Side-chain swaps in a minibinder against Gilliamella regulator of ribonuclease activity B

The starting design was a 68-residue minibinder, a long proline- and arginine-rich loop followed by two helices, modelled against regulator of ribonuclease activity B from Gilliamella. Its loop lay along the target's strands, while its helices met a target helix and the acidic stretch after it. All structures and binding outcomes here are predictions, with no measured affinities behind them.

Target sequence: MKDQIKLAQQDTNVIIEELLEDGSDPHALYIIEHHISSQNFDQLEKVAVEAYKLGYEATDPDEDVDDNGNVVIGFDIVVESPLNAELINAQIAEIITLTNQFGVNYDGWGTYFEDGSDDFNEVDNIETLH

Starting binder sequence: QPRRRYVGPPPPYGRYPRRYGFLAPPGFFRRVYRALKALGLSEEQIDEIFRAFVRMRRAMARLRRALQ

Predicted structure:
Amino acid sequence: MKDQIKLAQQDTNVIIEELLEDGSDPHALYIIEHHISSQNFDQLEKVAVEAYKLGYEATDPDEDVDDNGNVVIGFDIVVESPLNAELINAQIAEIITLTNQFGVNYDGWGTYFEDGSDDFNEVDNIETLH
Amino acid sequence: QPRRRYVGPPPPYGRYPRRYGFLAPPGFFRRVYRALKALGLSEEQIDEIFRAFVRMRRAMARLRRALQ
Repeated sequence: MKDQIKLAQQDTNVIIEELLEDGSDPHALYIIEHHISSQNFDQLEKVAVEAYKLGYEATDPDEDVDDNGNVVIGFDIVVESPLNAELINAQIAEIITLTNQFGVNYDGWGTYFEDGSDDFNEVDNIETLH
Repeated sequence: QPRRRYVGPPPPYGRYPRRYGFLAPPGFFRRVYRALKALGLSEEQIDEIFRAFVRMRRAMARLRRALQ
């Protein structure tokens, strides 16, 4: 678990450096999506409860079936954050602590690239129903 | 257009397009938590409230999918 946090933080430092070199605006607010998964919704629920208490938002749970026919349930723990390694690494440490406490998977984090040059405040006509 | 690209590993669960048109304001759930504590609720009572909220969100998401 300490090793997991350290590895994720090392990977994050590299990713953020590369994004900044690619023209990411470091002062924009990004929606940082931390991916959480389990075969057991009860444990995910416990993580979501604690994440809310810490000030995070949790997305609606999604479900899928893996190659072995096992259910995979998951959601993102999200926060608006500058693209700043110190802030994101603190989120990673906090969230991996929760996922280890409740025995769920931490699957990394992602976000949408923002360079500030041509960003509009609407995504193209995405529908909530597909 | 790389400026609109998702960066980072994708989740292992469904990767449907997400809508961010309704997210709670920053810090909202922390303020809810602190308000419930100020009202004198126990940690167990607060956990039950948040658990009910999480369960309702799951039910609504499953209903939305079923109505597609």

In the binder's loop, R5 and V7 paired their backbones with target F113 and T111, and Y6 hydrogen-bonded to target E33 and H35. Binder F29, Y33, F50 and V54 gathered around target Y52 and K53. Farther along the second helix, arginines formed salt bridges with target E45, E57, D60, D62 and E63.

Round 1 made the swaps P2F and L23I in the binder's loop. P2 had no steady partner, and L23 rested against target E57. The design ranked about level with the start, which remained the running best. F2 also stayed free, while I23 lay against target I31, so the branched isomer may simply have traded one modest contact for another.

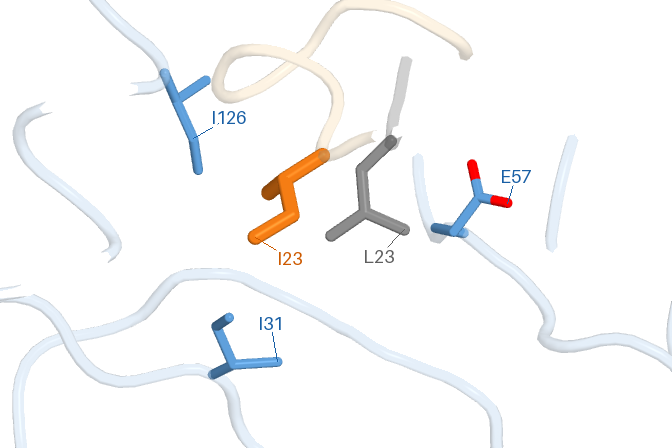
L23I near target I31, E57 and I126, with the old side chain gray, the new one orange and target residues blue. The close-ups each come from a single predicted structure, whose polar contacts are dashed; the description keeps to bonds found in a majority of the models.

Round 2 combined G14N with F53Y. Loop residue G14 grazed target D62, E63 and D64, and F53 in the second helix leaned on target Y52. Computed binding hardly moved, and neither swap was kept. N14 hydrogen-bonded to target D64 through its backbone, which requires no particular side chain. Y53 kept the contact with Y52, apparently gaining little from its hydroxyl.

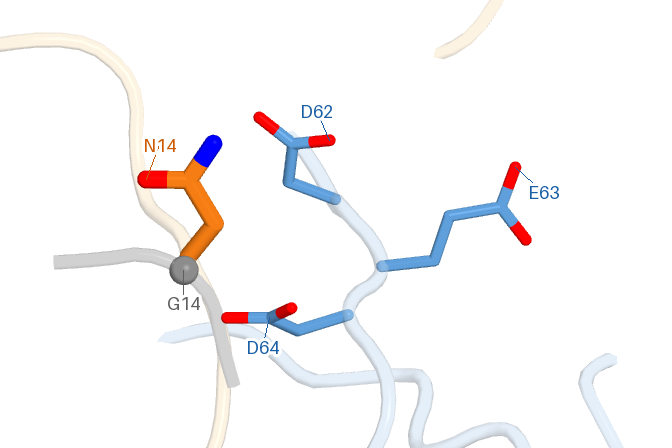
G14N beside target D62, E63 and D64.

Round 3 tried R3M and F29V. R3 made no lasting contact, whereas F29 in the first helix touched target Y52 and E57. Predicted affinity was essentially unchanged, so the start stayed in place. M3 found no partner, and V29 still reached both target residues, suggesting that a smaller hydrophobic group could do the ring's job.

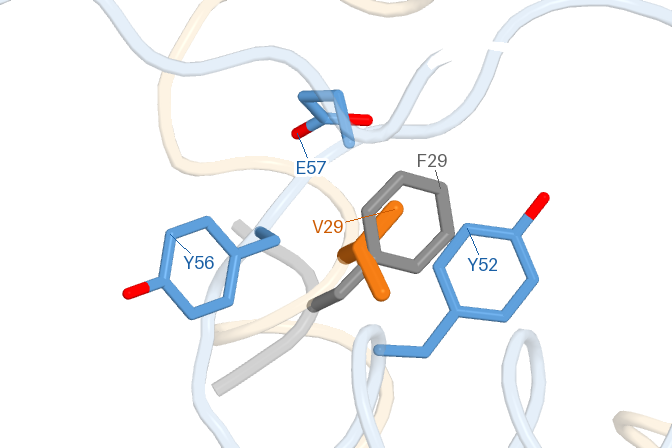
F29V with target Y52, Y56 and E57.

Round 4 paired P9R with F50L. P9 sat against target G108 and made a backbone hydrogen bond to H35, while F50 covered target V49, Y52 and K53. The result was a better predicted binder and became the running best. R9 kept the H35 bond and added a backbone pairing with target W109, plausibly because arginine has the amide hydrogen that proline lacks. L50 held V49 and K53 but left Y52, and binder Y13 shifted away from target H35 and G74 toward D64. Either swap could have supplied the gain.

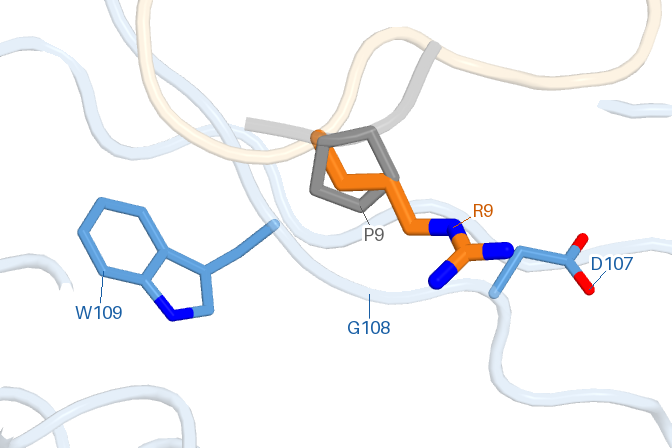
P9R alongside target D107, G108 and W109.

Round 5 introduced R19Y and A61K. Both old residues met target D60, R19 through a bond between backbones and A61 through close contact. The pair was predicted to impair binding and was dropped. K61 gained a salt bridge to target D62, but Y19 only brushed target H130, and binder R15 lost its backbone bond to D62. Loosening the loop from this acidic stretch may have cost more than the new charge pair returned.

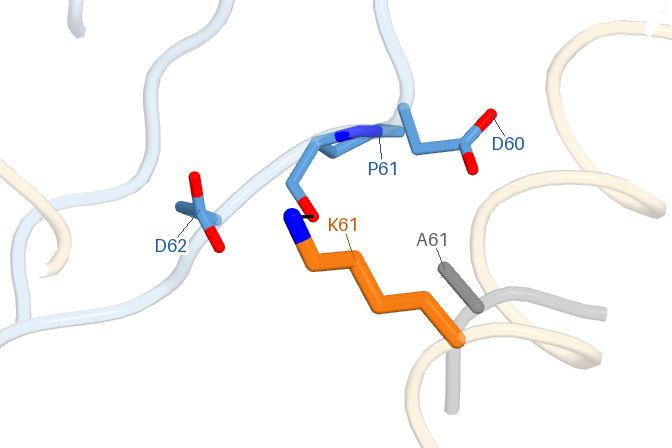
A61K next to target D60, P61 and D62.

Round 6 tested R4Q and R55K. R4 lay against target Y112 and paired with the charge of E114, while R55 formed a salt bridge with target E45. The ranking stayed about the same, and both arginines were retained. Q4 still touched Y112 and now hydrogen-bonded to E114, and K55 preserved the bridge. Each replacement seems to have been a fair chemical substitute.

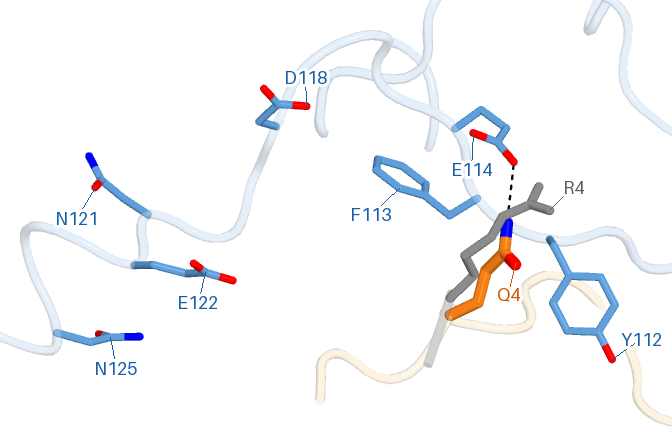
R4Q among target residues including Y112, F113 and E114.

Round 7 brought in G21R and R58Y. G21 barely reached target D60, and R58 lay across target F41 and P61 with a salt bridge to E63. Computed binding went down, leaving the running best unchanged. Y58 kept those neighbours, added target I73 and hydrogen-bonded to E63. R21 had no steady partner, and binder R15 and R19 lost their backbone bonds to target D62 and D60. A disturbed loop is one plausible cause, although the salt bridge was lost too.

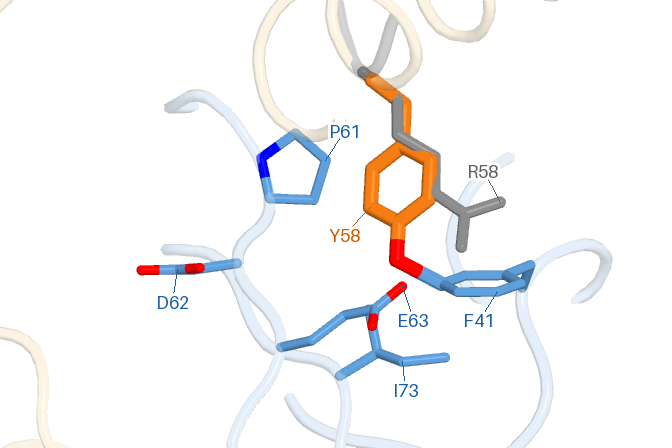
R58Y surrounded by target F41, P61, E63 and I73.

Round 8 made the swaps A24P and R65K. A24, in the loop leading to the first helix, only skimmed target E57, and R65 had a salt bridge to target D62. Predicted affinity rose, and both swaps were carried forward. P24 settled against E57, and the backbones of binder F28 and F29 gained hydrogen bonds to that glutamate, although L23 and F29 no longer pressed against it. K65 kept the bridge. Proline may have stiffened the loop in a useful shape, but its effect was not separated from the lysine's.

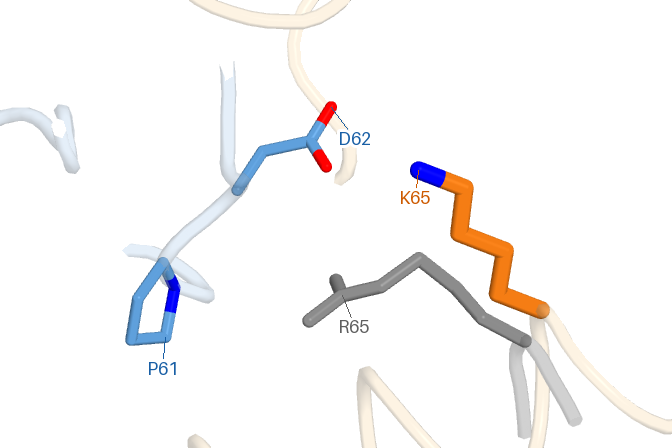
R65K near target P61 and D62.

Round 9 combined R19F and E43R. R19 had its backbone bond to target D60, and E43 in the second helix paired with target K53. The variant ranked alongside the running best and was not adopted. F19 had no stable contact, and R43 put a positive charge near K53. Binder R51 gained a salt bridge to target E45 and L50 regained target Y52, which may have offset those drawbacks.

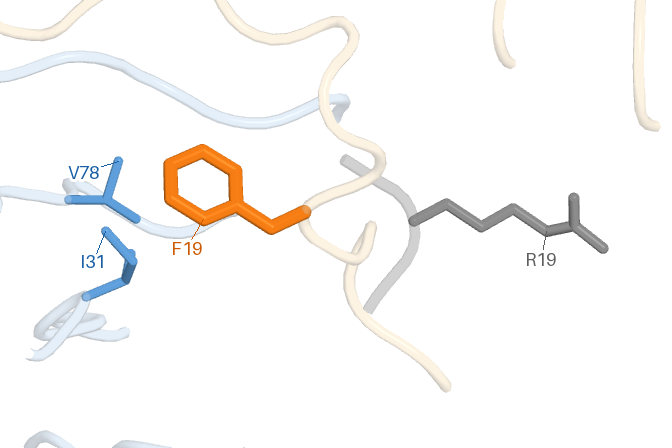
R19F near target I31 and V78, with the old binder laid onto the new pose.

Round 10 tried P2A and F22Y, at loop positions that had no regular contact with the target. Computed binding held steady, and the running best stood. Neither new side chain engaged the target, as would be expected of positions outside the interface. Elsewhere, binder Y20 reached target N125, and R4 lost its bridge to target E114.

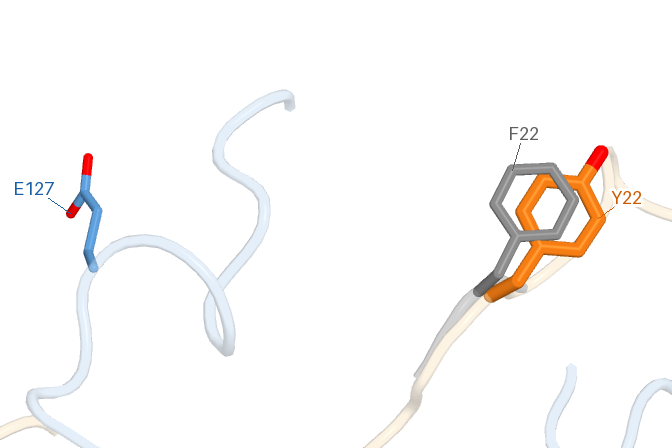
F22Y shown with target E127.

Round 11 placed L50G and R55A in the second helix. L50 rested on target V49, and R55 ran along target E45 in a salt bridge. This was a far poorer predicted binder and was discarded. G50 and A55 scarcely reached their former partners, and binder F28 lost its backbone bond to target E57. Glycine removes hydrophobic surface and tends to destabilize helices, making it a likely contributor, though this round could not separate it from the lost charge pair.

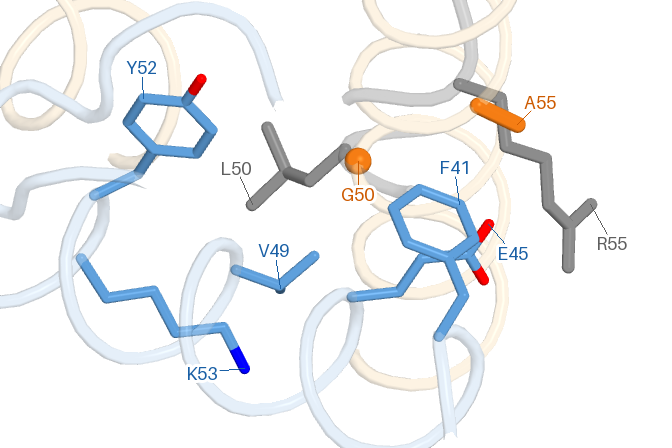
R55A and L50G facing target F41, E45, V49, Y52 and K53.

Round 12 changed the loop with R15K and P17L. The backbone of R15 hydrogen-bonded to target D62, and P17 lightly touched target Y112. The design ranked lower and was set aside. K15 lost the bond and only grazed target D64, while L17 now lay against D62. Since lysine preserves the charge, a change in the loop's path seems a likelier cause than electrostatics.

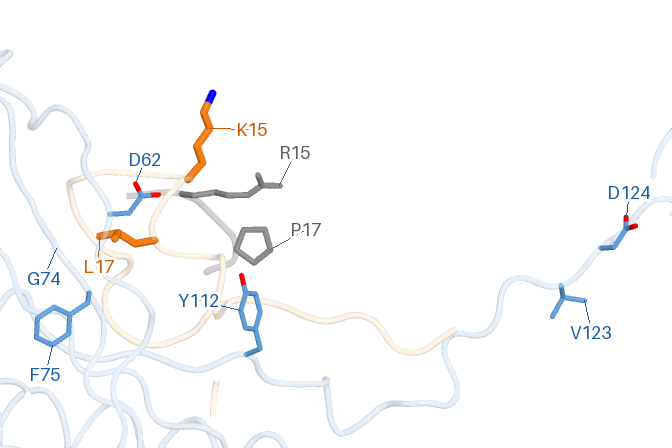
R15K and P17L with target residues including D62, G74, F75 and Y112.

Round 13 repeated P17L, this time with R55E. P17 had only glancing contact with target Y112, and R55 was bridged to target E45. Predicted affinity barely changed, and neither swap was taken up. L17 had no steady partner, and E55 stayed against E45 despite their like charges. The bridge therefore looked dispensable, pointing toward L50G in round 11. Tolerance of L17 likewise cast suspicion on R15K, or on that particular pairing, in round 12.

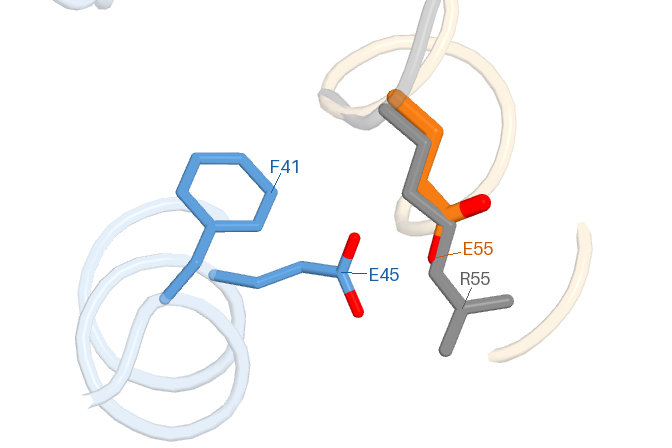
R55E beside target F41 and E45.

Round 14 joined G21D to R58Y. G21 sat at the edge of target D60, and R58 engaged target F41, P61 and E63. The pair was predicted to leave binding much as it was and was not kept. D21 made no lasting contact, while Y58 again covered F41, P61 and I73 and hydrogen-bonded to E63. Tyrosine thus seemed acceptable here, making G21R the likelier liability in round 7, although the running best had changed since then.

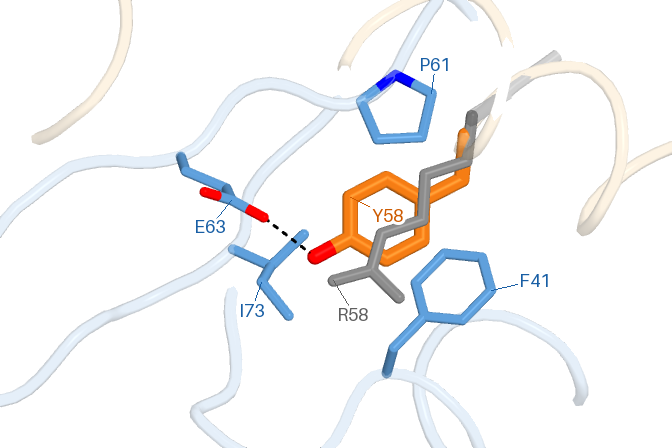
R58Y against target F41, P61, E63 and I73.

Round 15 tested R9P and V54P. R9 had a salt bridge to target D11 and backbone bonds to H35 and W109, while V54 sat among target E45, A48 and Y52. There was no clear change in rank, and the running best remained. P9 kept only the H35 bond, and binder Y13 moved back toward target G74 and F75. P54 retained valine's partners despite proline's tendency to strain helices. Reverting position 9 so cheaply hints that F50L mattered in round 4, unless V54P masked a loss.

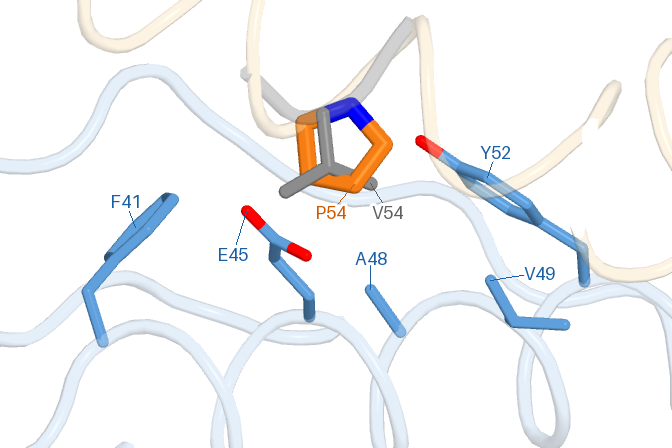
V54P among target F41, E45, A48, V49 and Y52.

Round 16 paired L23F with E43R. L23 by now leaned on target V78, and E43 was bridged to target K53. Predicted affinity fell, and the swaps were rejected. F23 lost steady contact, while R43 sat near K53 but found a salt bridge to target E50. Because E43R had been tolerated in round 9, the ring is the likelier cause, perhaps fitting poorly where leucine and, earlier, isoleucine had found contacts.

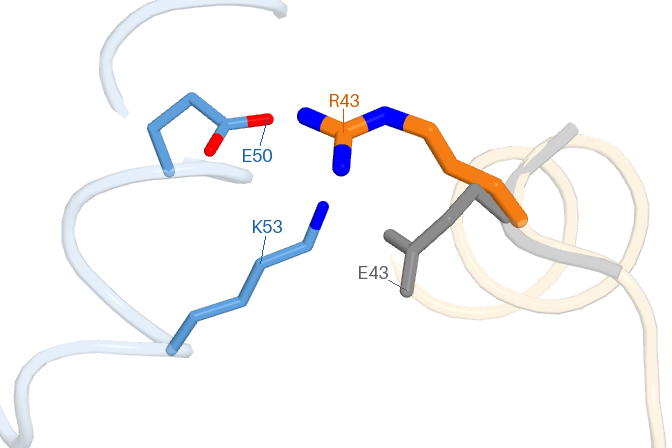
E43R near target E50 and K53.

Round 17 introduced V7T and G27R. V7 nestled among target L19, T111 and F113 while pairing backbones with T111, and the backbone of G27 bonded to target E57. Computed binding went down sharply, so neither swap survived. T7 kept the pairing but lost F113, and R27 touched target G55 instead of bonding to E57. A hydroxyl may suit that largely hydrophobic patch poorly, and arginine may resist a turn that glycine allows. Either or both could explain the drop.

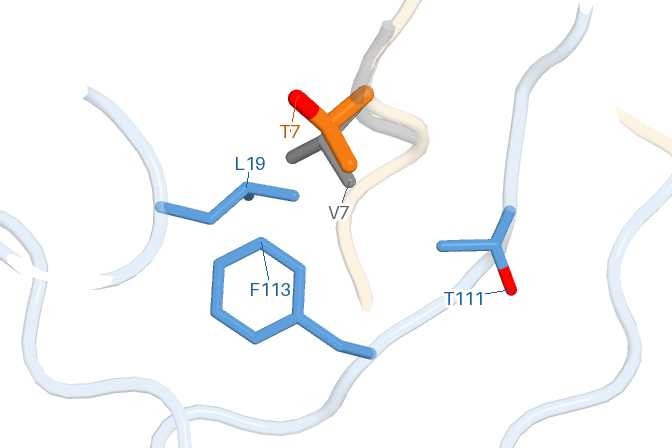
V7T with target L19, T111 and F113.

Round 18 made the swaps R4L and Y33F. R4 touched target Y112 and was bridged to E114, and Y33 lay along target K53. The design ranked far lower and was not retained. L4 touched E114 but lost both the bridge and Y112, while F33 still met K53. Binder F28 and F29 lost their backbone bonds to target E57, as did R15 to target D62. Since glutamine had been tolerated, position 4 may need polarity more than charge, but the local contacts do not fully explain so large a fall.

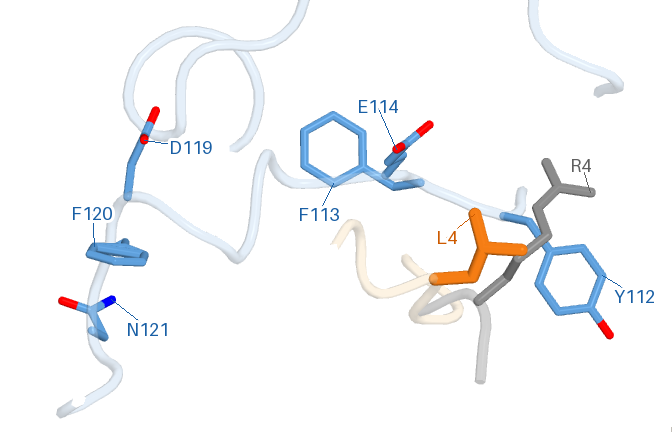
R4L near target residues including Y112, F113 and E114.

The best design overall came from round 8 and carried P9R, A24P, F50L and R65K. It was a far better predicted binder than the start, and its interface was modelled with confidence.

Final binder sequence: QPRRRYVGRPPPYGRYPRRYGFLPPPGFFRRVYRALKALGLSEEQIDEILRAFVRMRRAMARLRKALQ

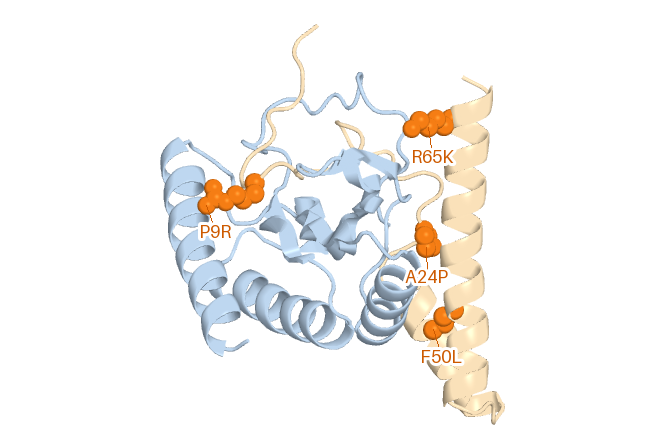
The whole final complex, with the target pale blue, the binder pale orange and the side chains changed by P9R, A24P, F50L and R65K as orange spheres.

The predictions favor a binder whose loop pairs its backbone with target T111 and F113, with a polar side chain at position 4, a hydrophobic one at 7, and the untested Y6 bonding to target E33 and H35. They also favor a loop shape that offers backbone bonds to target E57, seen with proline at 24 and glycine at 27, along with arginine at 15 and an aliphatic residue at 23. On the helices, they favor leucine at 50 against target V49, tyrosine at 33 against target K53, and a basic end facing target D60, D62 and E63.

Binder positions 2, 3 and 22 appeared free to vary, and the salt bridges from 43, 55 and 58 looked replaceable. The predictions argue against glycine at 50, an aromatic ring at 23 and arginine in place of glycine at 21 or 27, and they suggest caution with leucine at 4, threonine at 7, phenylalanine at 33 and lysine at 15 or 61. Because every swap came with a partner, each single-position preference remains an inference.